# Tuning an antibody Fv against a formylglycine-generating enzyme family protein

The target is a formylglycine-generating enzyme family protein from Actinomycetes, or possibly one domain of it. Its site centres on a helix near the N-terminus, together with the following loop and neighbouring segments.

Target sequence: MPVTGLALLEAAQLSAEMGGRLPTSAEWEWMASRGGHRRFPWGDTEPVPGTANLRGFGPCRATPVTAHPAGRTPEGLWDVGGNVWEWTTAPWRRDRIALLRGGSYHSLVQYACCAHANDVPGHLSSPGIGIRPVRLVGGVA

Starting Fv: VH: QVQLVQSGAEVKKPGASVKVSCKAFGYTFTNYQIHWVRQAPGQGLEWVGWINPKRGKTKYAQKFQGRVTMTRDTSISTAYMELSRLRSDDTAVYYCARADFLGLIFALGVWGQGTMVTVSS VL: DIQMTQSPSSVSASVGDRVTIACRASQDIIIYLNWYQQRPGKAPQLLIYAADDLQSGVPSRFSGSGSGTDFTLTINSLQPEDFATYYCQQNNQFPWTFGGGTKLEIK

Computed backbone of the complex, before any changes:
Amino acid sequence: MPVTGLALLEAAQLSAEMGGRLPTSAEWEWMASRGGHRRFPWGDTEPVPGTANLRGFGPCRATPVTAHPAGRTPEGLWDVGGNVWEWTTAPWRRDRIALLRGGSYHSLVQYACCAHANDVPGHLSSPGIGIRPVRLVGGVA
Amino acid sequence: QVQLVQSGAEVKKPGASVKVSCKAFGYTFTNYQIHWVRQAPGQGLEWVGWINPKRGKTKYAQKFQGRVTMTRDTSISTAYMELSRLRSDDTAVYYCARADFLGLIFALGVWGQGTMVTVSS
Amino acid sequence: DIQMTQSPSSVSASVGDRVTIACRASQDIIIYLNWYQQRPGKAPQLLIYAADDLQSGVPSRFSGSGSGTDFTLTINSLQPEDFATYYCQQNNQFPWTFGGGTKLEIK
């Protein structure tokens, strides 16, 4: 099961406990699209039932992170699109905002596009919002 | 007012241990990580490690791994750093600091007054 | 570990001068860079976070700039109370590391 129900501050703190930090939105997008080469984390095709936990495709709740093998990136990352939103940051932007990426089990398909981001208040928490920390050890994200 | 108040100066012999306290005031202690930073006389700042007071999770700089233990007592809003097997080059001022989340990154926004630990034979 | 190198190690300047302090990271840290001021005999104080944002209460004569590996702290119109040592610090990855410091002396 993904770690969820964290507001932005708690998400950042937990990422540090895991040895990393929250990704920047640019780092997340690079991971999801491999530098812009695909529309969805799994490729360019529209999802079908079983691809990802999105509105109308799943049980209207978060699922175990191994539940959707067809939604993996070619690099083997699970649930980058769908299941839960993931906290990211844009600290170099003038307005210094937090962004949600990837979409959740409540999201329409378009919210799972690699390029899609939602700006939200940092105090927001929900069962549909989680984290995917980065660790910059030896240059590996 | 937000502040961190540290225990008083300590004089120790080589091989001993020291435990420094850091009491938090004016904020919810469990909501912020506490970092420990030391400064040898006339020298720069050196990060020792941190503790999450809510879960007690810690991370230490490799240099101190095996000699430092960071703990807390949430009932009195106090963090502790214990350094064992002291050497003369552990002589330093030890600071606690609260990690604030500013501009979507962490920064050490609130510092204790420092605790001088002198290790001499 | 990420090494932080500050230059110069010390600088003497007059009240009213513009002073620039450099900080270089051994690898890309984006904007995960903070600046601290430490007056003699006092604890450090946060001056600038995220490379260029001033902490509450910091005078506007202080500014930060840079990203990636090269960062600067600038003090415009130096004042007597600016006599201090300045430290940069990265928090892109653990362990968090500080530069060696720059001691600013006022002539």

Binder residues are labelled VH or VL and numbered sequentially along each chain. All structures and effects come from comparing computed models, and none is measured.

## 1. VL alanine 50 to leucine and VL aspartate 53 to serine

In CDR-L2, VL Ala50 grazes target Arg96, while VL Asp53 rests against it and forms a salt bridge. The predicted affinity of this mutant, set against the starting design, comes out far behind. No reliable pose emerges. Crowding by leucine or the lost negative charge could be responsible. The start remains the running best.

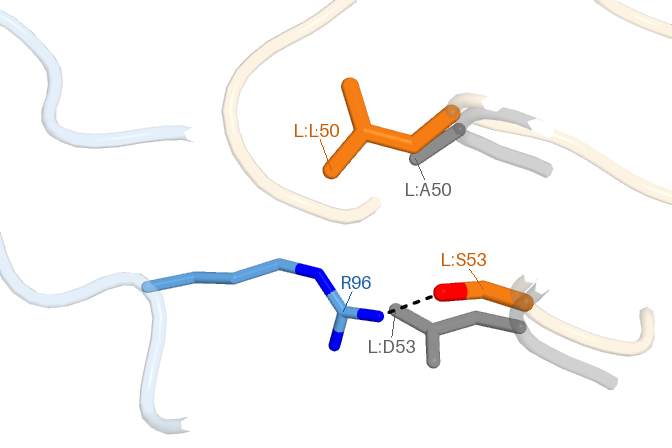
VL alanine 50 to leucine and aspartate 53 to serine beside target Arg96, with old side chains gray, new ones orange and target residues blue. Here and below, any dashes link polar atoms that lie close in one sampled model; the description keeps to bonds found in a majority of the models.

## 2. VH arginine 55 to serine and VH phenylalanine 101 to isoleucine

VH Arg55 makes a salt bridge with target Glu17, and VH Phe101 covers target Leu8, Leu9 and Ala12. There is reason to expect that these swaps make binding much weaker, and both are dropped. The complex cannot be modelled with confidence. Serine cannot pair charges and isoleucine offers less nonpolar surface, so the hold on both ends of the helix may suffer.

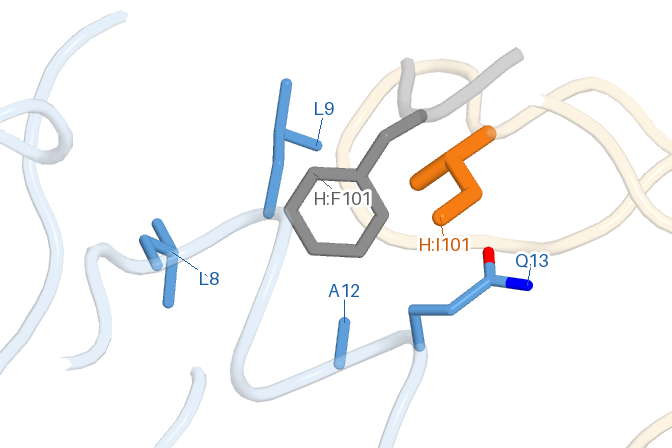
VH phenylalanine 101 to isoleucine, with target Leu8, Leu9, Ala12 and Gln13.

## 3. VH tyrosine 32 to histidine and VL glutamine 93 to tyrosine

VH Tyr32 only brushes target Gln13, as VL Gln93 does target Leu136. Summary for this mutant: a predicted neutral change, which is not kept. The histidine stays peripheral, while VL Tyr93 lies across target Leu136, Val137 and Gly138. VL Phe94 gains a backbone hydrogen bond to target Leu136 but leaves Ala16, and VL Ile30 leaves target Trp92. Gains and losses may cancel.

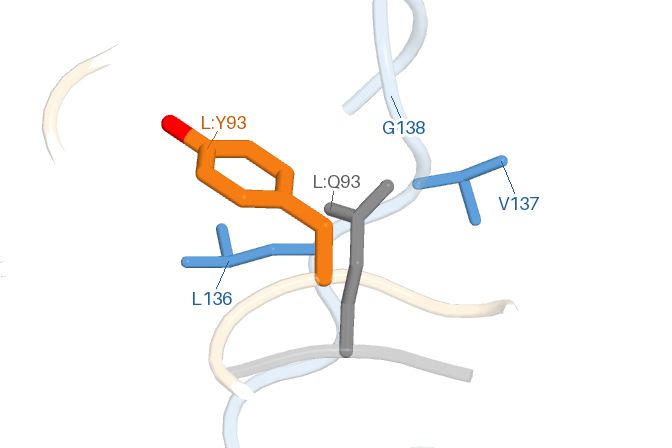
VL glutamine 93 to tyrosine, with target Leu136, Val137 and Gly138.

## 4. VL tyrosine 32 to glutamine and VL aspartate 52 to glutamate

VL Tyr32 hydrogen-bonds to target Arg21 and sits against Arg21 and Thr24. VL Asp52 forms a salt bridge with target Arg96. Against the running best, this mutant's computed affinity falls far behind, so it is discarded. Its placement is uncertain. Since glutamate preserves the charge, loss of the aromatic ring seems the likelier cause, though the swaps cannot be separated.

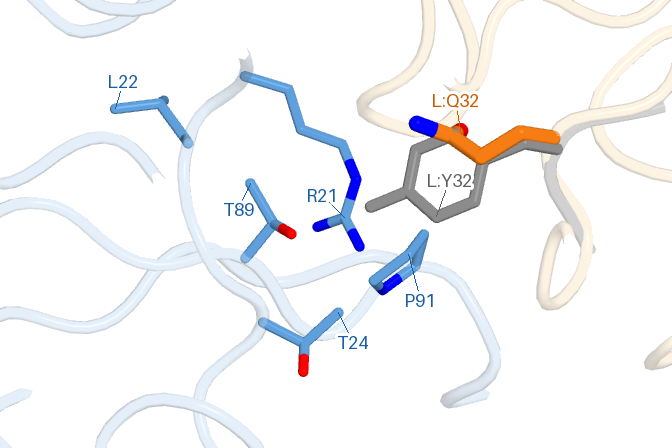
VL tyrosine 32 to glutamine, with target Arg21, Leu22, Thr24, Thr89 and Pro91.

## 5. VH phenylalanine 106 to tyrosine and VL alanine 50 to valine

VH Phe106 rests on target Ala12 and Gln13, and VL Ala50 just reaches target Arg96. There is reason to expect far weaker binding from these swaps, and neither is kept. No dependable arrangement is found. The added hydroxyl may be costly to bury against the helix, or VL position 50 may lack room for valine and leucine alike.

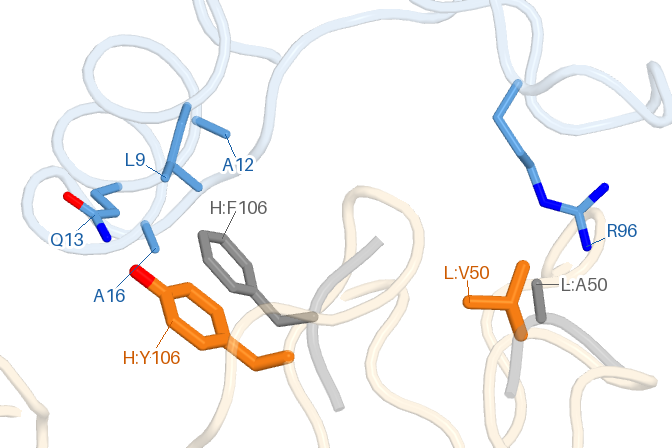
VH phenylalanine 106 to tyrosine and VL alanine 50 to valine, with target Leu9, Ala12, Gln13, Ala16 and Arg96.

## 6. VH phenylalanine 101 to isoleucine and VH leucine 104 to phenylalanine

In CDR-H3, VH Phe101 meets the helix's nonpolar patch, while VH Leu104 touches target Thr89, Arg96 and Ile97. Summary for this pair: a large predicted setback, leaving the running best unchanged. The binding mode is unresolved. Isoleucine 101 again accompanies a decline, suggesting that the flat ring matters, although extra bulk at VH position 104 could also hurt.

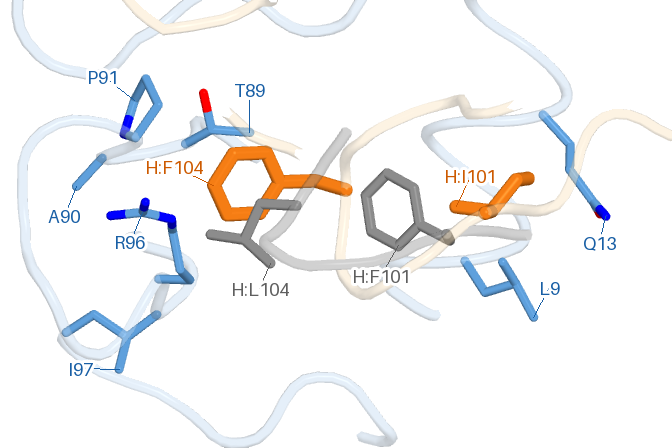
VH phenylalanine 101 to isoleucine and leucine 104 to phenylalanine, with target Leu9, Gln13, Thr89, Arg96 and Ile97.

## 7. VH glycine 103 to arginine and VL phenylalanine 94 to tyrosine

VH Gly103 skims target Pro91 and Arg96, and VL Phe94 leans on target Ala16. This mutant's modelled affinity comes out even with the running best, which stays in place.

VH Arg103 hydrogen-bonds to the backbone of target Pro91, Trp92 and Arg93 and lies along Arg93 and Arg94. VL Tyr94 shifts to target Gly19, and VL Asp53 gains a salt bridge to target Arg94. However, VH Leu104 leaves target Arg96 and Ile97, and VL Asp52 loses its bridge, so the mutant appears to trade contacts of similar worth.

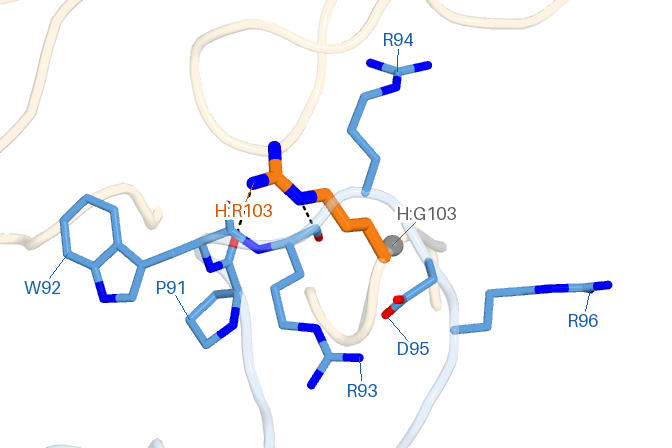
VH glycine 103 to arginine, with the target stretch from Pro91 to Arg96.

## 8. VH leucine 104 to lysine and VL tyrosine 32 to threonine

VH Leu104 contacts target Thr89, Arg96 and Ile97, and VL Tyr32 engages target Arg21 and Thr24. There is reason to expect that the swaps weaken binding, so they are set aside. The model yields no trustworthy contacts. Lysine brings positive charge near target Arg96, and threonine is probably too short to do the tyrosine's job.

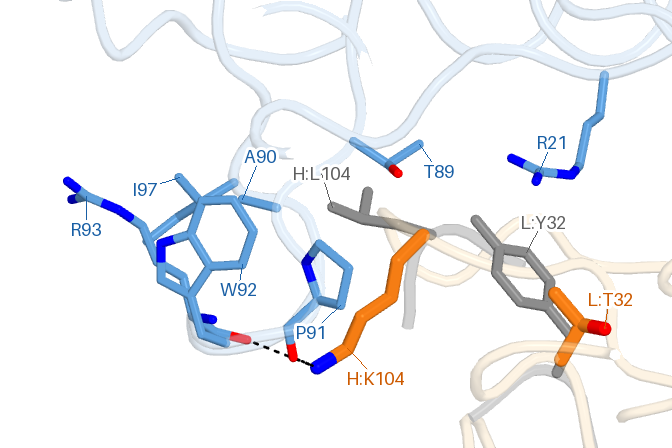
VH leucine 104 to lysine and VL tyrosine 32 to threonine, with target Arg21, Thr89, Pro91 and Ile97.

## 9. VH phenylalanine 106 to serine and VL phenylalanine 94 to glutamine

Both rings lie on the target helix, VH Phe106 at Ala12 and Gln13 and VL Phe94 at Ala16. Summary for these swaps: a large computed setback, and neither is retained. The Fv finds no convincing position. Exposed alanines make a shallow nonpolar surface, which polar side chains probably cover less well than rings do.

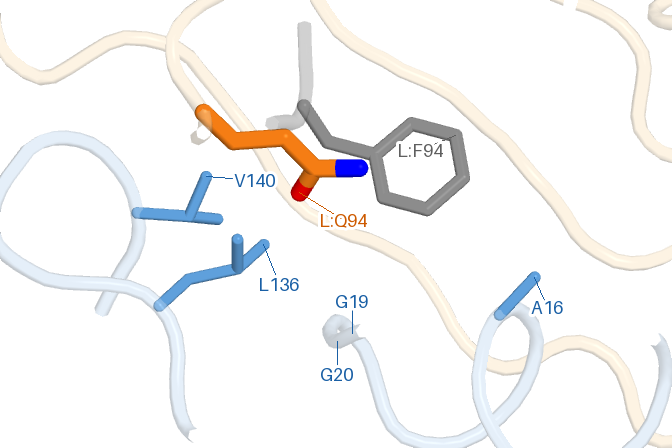
VL phenylalanine 94 to glutamine, with target Ala16, Gly19, Gly20, Leu136 and Val140.

## 10. VH phenylalanine 101 to isoleucine and VL asparagine 92 to aspartate

VH Phe101 sits on target Leu8, Leu9 and Ala12, and VL Asn92 hydrogen-bonds to target Arg21. The mutant's predicted affinity trails the running best by a wide margin, and it is dropped. Its pose is too doubtful to interpret. Aspartate should suit a neighbouring arginine, so suspicion falls on the isoleucine, which has now fared badly with three different partners.

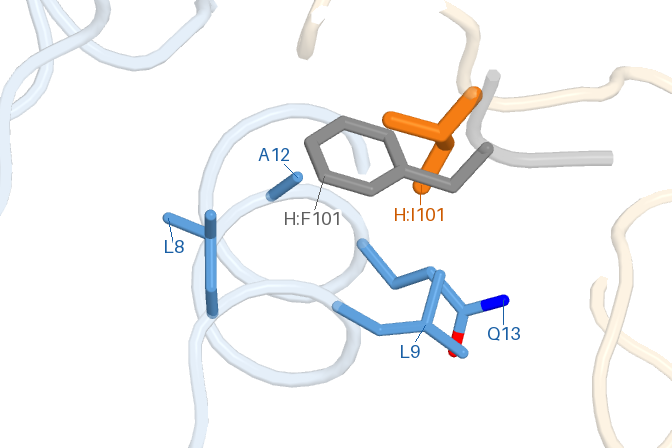
VH phenylalanine 101 to isoleucine beside target Leu8, Leu9, Ala12 and Gln13.

## 11. VH asparagine 31 to histidine and VH arginine 55 to asparagine

VH Asn31 makes a backbone hydrogen bond to target Gln13, and VH Arg55 pairs with target Glu17. There is reason to expect much weaker binding, so the running best stands. No clear docking is predicted. A backbone bond can survive a side-chain swap, making the lost salt bridge the more plausible cause, consistent with mutant 2.

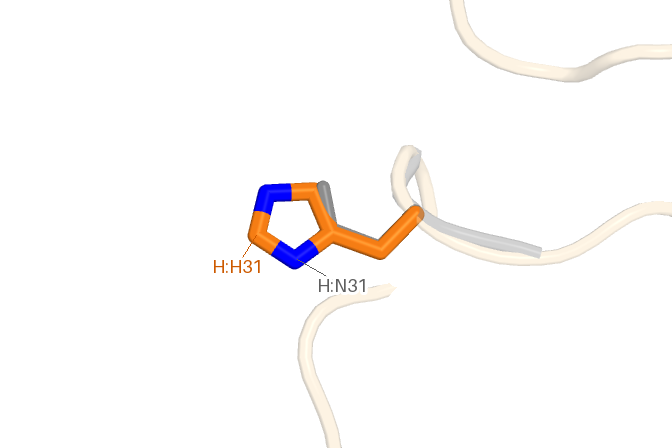
VH asparagine 31 to histidine, laid onto the earlier design's pose, with no target residue near enough to draw.

## 12. VH glycine 103 to valine and VL aspartate 53 to glutamine

VH Gly103 lightly touches target Pro91 and Arg96, and VL Asp53 forms a salt bridge with Arg96. Summary for this mutant: a major predicted setback, so it is not adopted. The interface geometry remains undetermined. Arginine is tolerated at VH position 103, so size alone is an unlikely explanation. Valine's branching may strain the loop, or CDR-L2 may miss its negative charge.

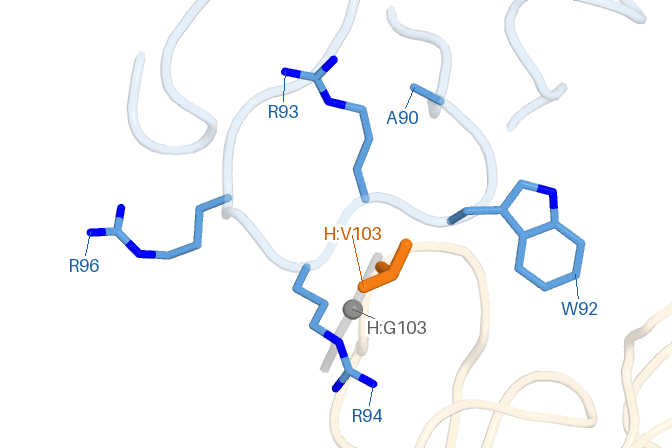
VH glycine 103 to valine, with target Ala90, Trp92, Arg93, Arg94 and Arg96.

## 13. VH glutamine 33 to phenylalanine and VH lysine 57 to arginine

VH Gln33 makes only glancing contact with target Gln13 and Ala16, and VH Lys57 lies against target Glu17. The predicted affinity of this mutant, set against the running best, comes out ahead, and both swaps are carried forward.

VH Phe33 now presses on target Gln13 and Glu17, VH Arg57 keeps the Glu17 contact, and VL Ile30 leaves target Trp92. The ring plausibly fills spare room along the helix, though the arginine may share the credit.

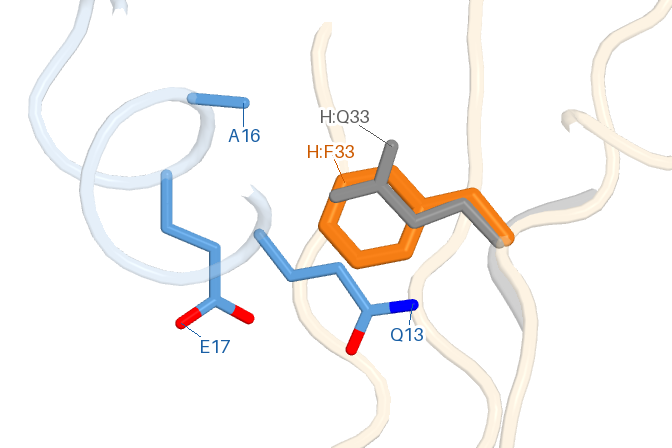
VH glutamine 33 to phenylalanine, with target Gln13, Ala16 and Glu17.

## 14. VL aspartate 53 to glutamate and VL glutamine 93 to leucine

In the new running best, VL Asp53 pairs with target Arg96 and VL Gln93 rests on target Leu136. There is reason to expect that these swaps make binding neither stronger nor weaker, and they are not kept. VL Glu53 merely grazes target Arg94, VL Leu93 has no consistent partner, and VH Arg57 gains a hydrogen bond to the target's Glu17 backbone. The lost contacts seem dispensable, or are offset by that bond.

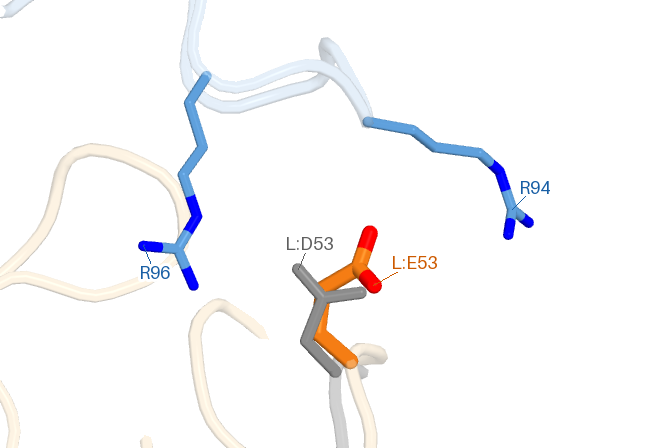
VL aspartate 53 to glutamate, with target Arg94 and Arg96.

## 15. VH leucine 104 to glycine and VL asparagine 92 to aspartate

VH Leu104 sits against target Thr89, Arg96 and Ile97, and VL Asn92 hydrogen-bonds to target Arg21. Summary for this pair: a predicted improvement, and both swaps are kept.

VL Asp92 forms salt bridges with target Arg21 and Arg135, and both it and VL Gln93 lie against Arg135, the latter leaving Leu136. VH Gly104 hardly reaches target Thr89 and Ile97, and VL Asp52 and Asp53 lose their bridges to target Arg96. An acid between two arginines probably outweighs these losses, and glycine may let the Fv settle, but neither swap is tested alone.

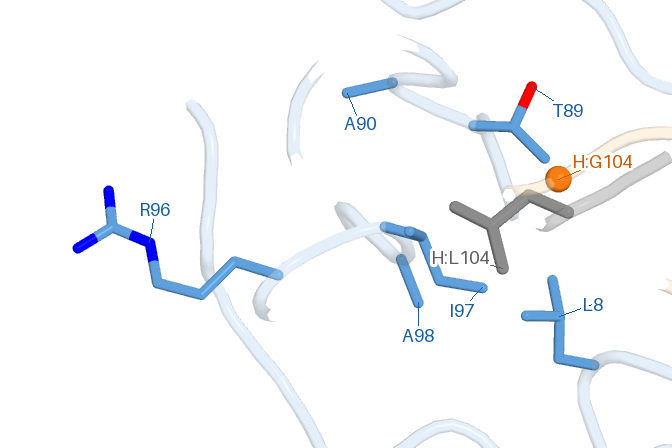
VH leucine 104 to glycine, with target Leu8, Thr89, Arg96 and Ile97.

## The final design

Mutant 15 is the overall best, combining VH Phe33, Arg57 and Gly104 with VL Asp92. It is predicted to bind far better than the start, with moderate confidence in the modelled interface.

Final Fv: VH: QVQLVQSGAEVKKPGASVKVSCKAFGYTFTNYFIHWVRQAPGQGLEWVGWINPKRGRTKYAQKFQGRVTMTRDTSISTAYMELSRLRSDDTAVYYCARADFLGGIFALGVWGQGTMVTVSS VL: DIQMTQSPSSVSASVGDRVTIACRASQDIIIYLNWYQQRPGKAPQLLIYAADDLQSGVPSRFSGSGSGTDFTLTINSLQPEDFATYYCQQNDQFPWTFGGGTKLEIK

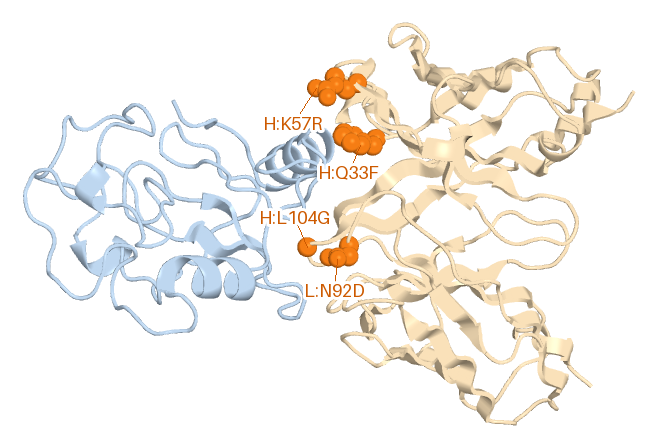
The whole final complex, with the target pale blue, the binder pale orange and side chains that differ from the start as orange spheres.

## What this target wants

The predictions favor aromatic cover along the target helix: VH Phe101 on Leu8, Leu9 and Ala12, VH Phe106 on Ala12 and Gln13, VH Phe33 on Gln13 and Glu17, and VL Phe94 on Ala16. They also favor surrounding target Glu17 with VH Trp50, Asn52 and Arg57, with VH Arg55 supplying the salt bridge. At target Arg21, the preferred arrangement is VL Tyr32 plus an acid at VL position 92 that also reaches Arg135, accompanied by glycine at VH position 104. The bridges to target Arg96 appear negotiable.

Because every swap comes paired, individual blame is inferred. The predictions argue against removing the rings at VH 101, VH 106 or VL 32, neutralizing VH Arg55, enlarging VL Ala50, or placing phenylalanine or lysine at VH 104.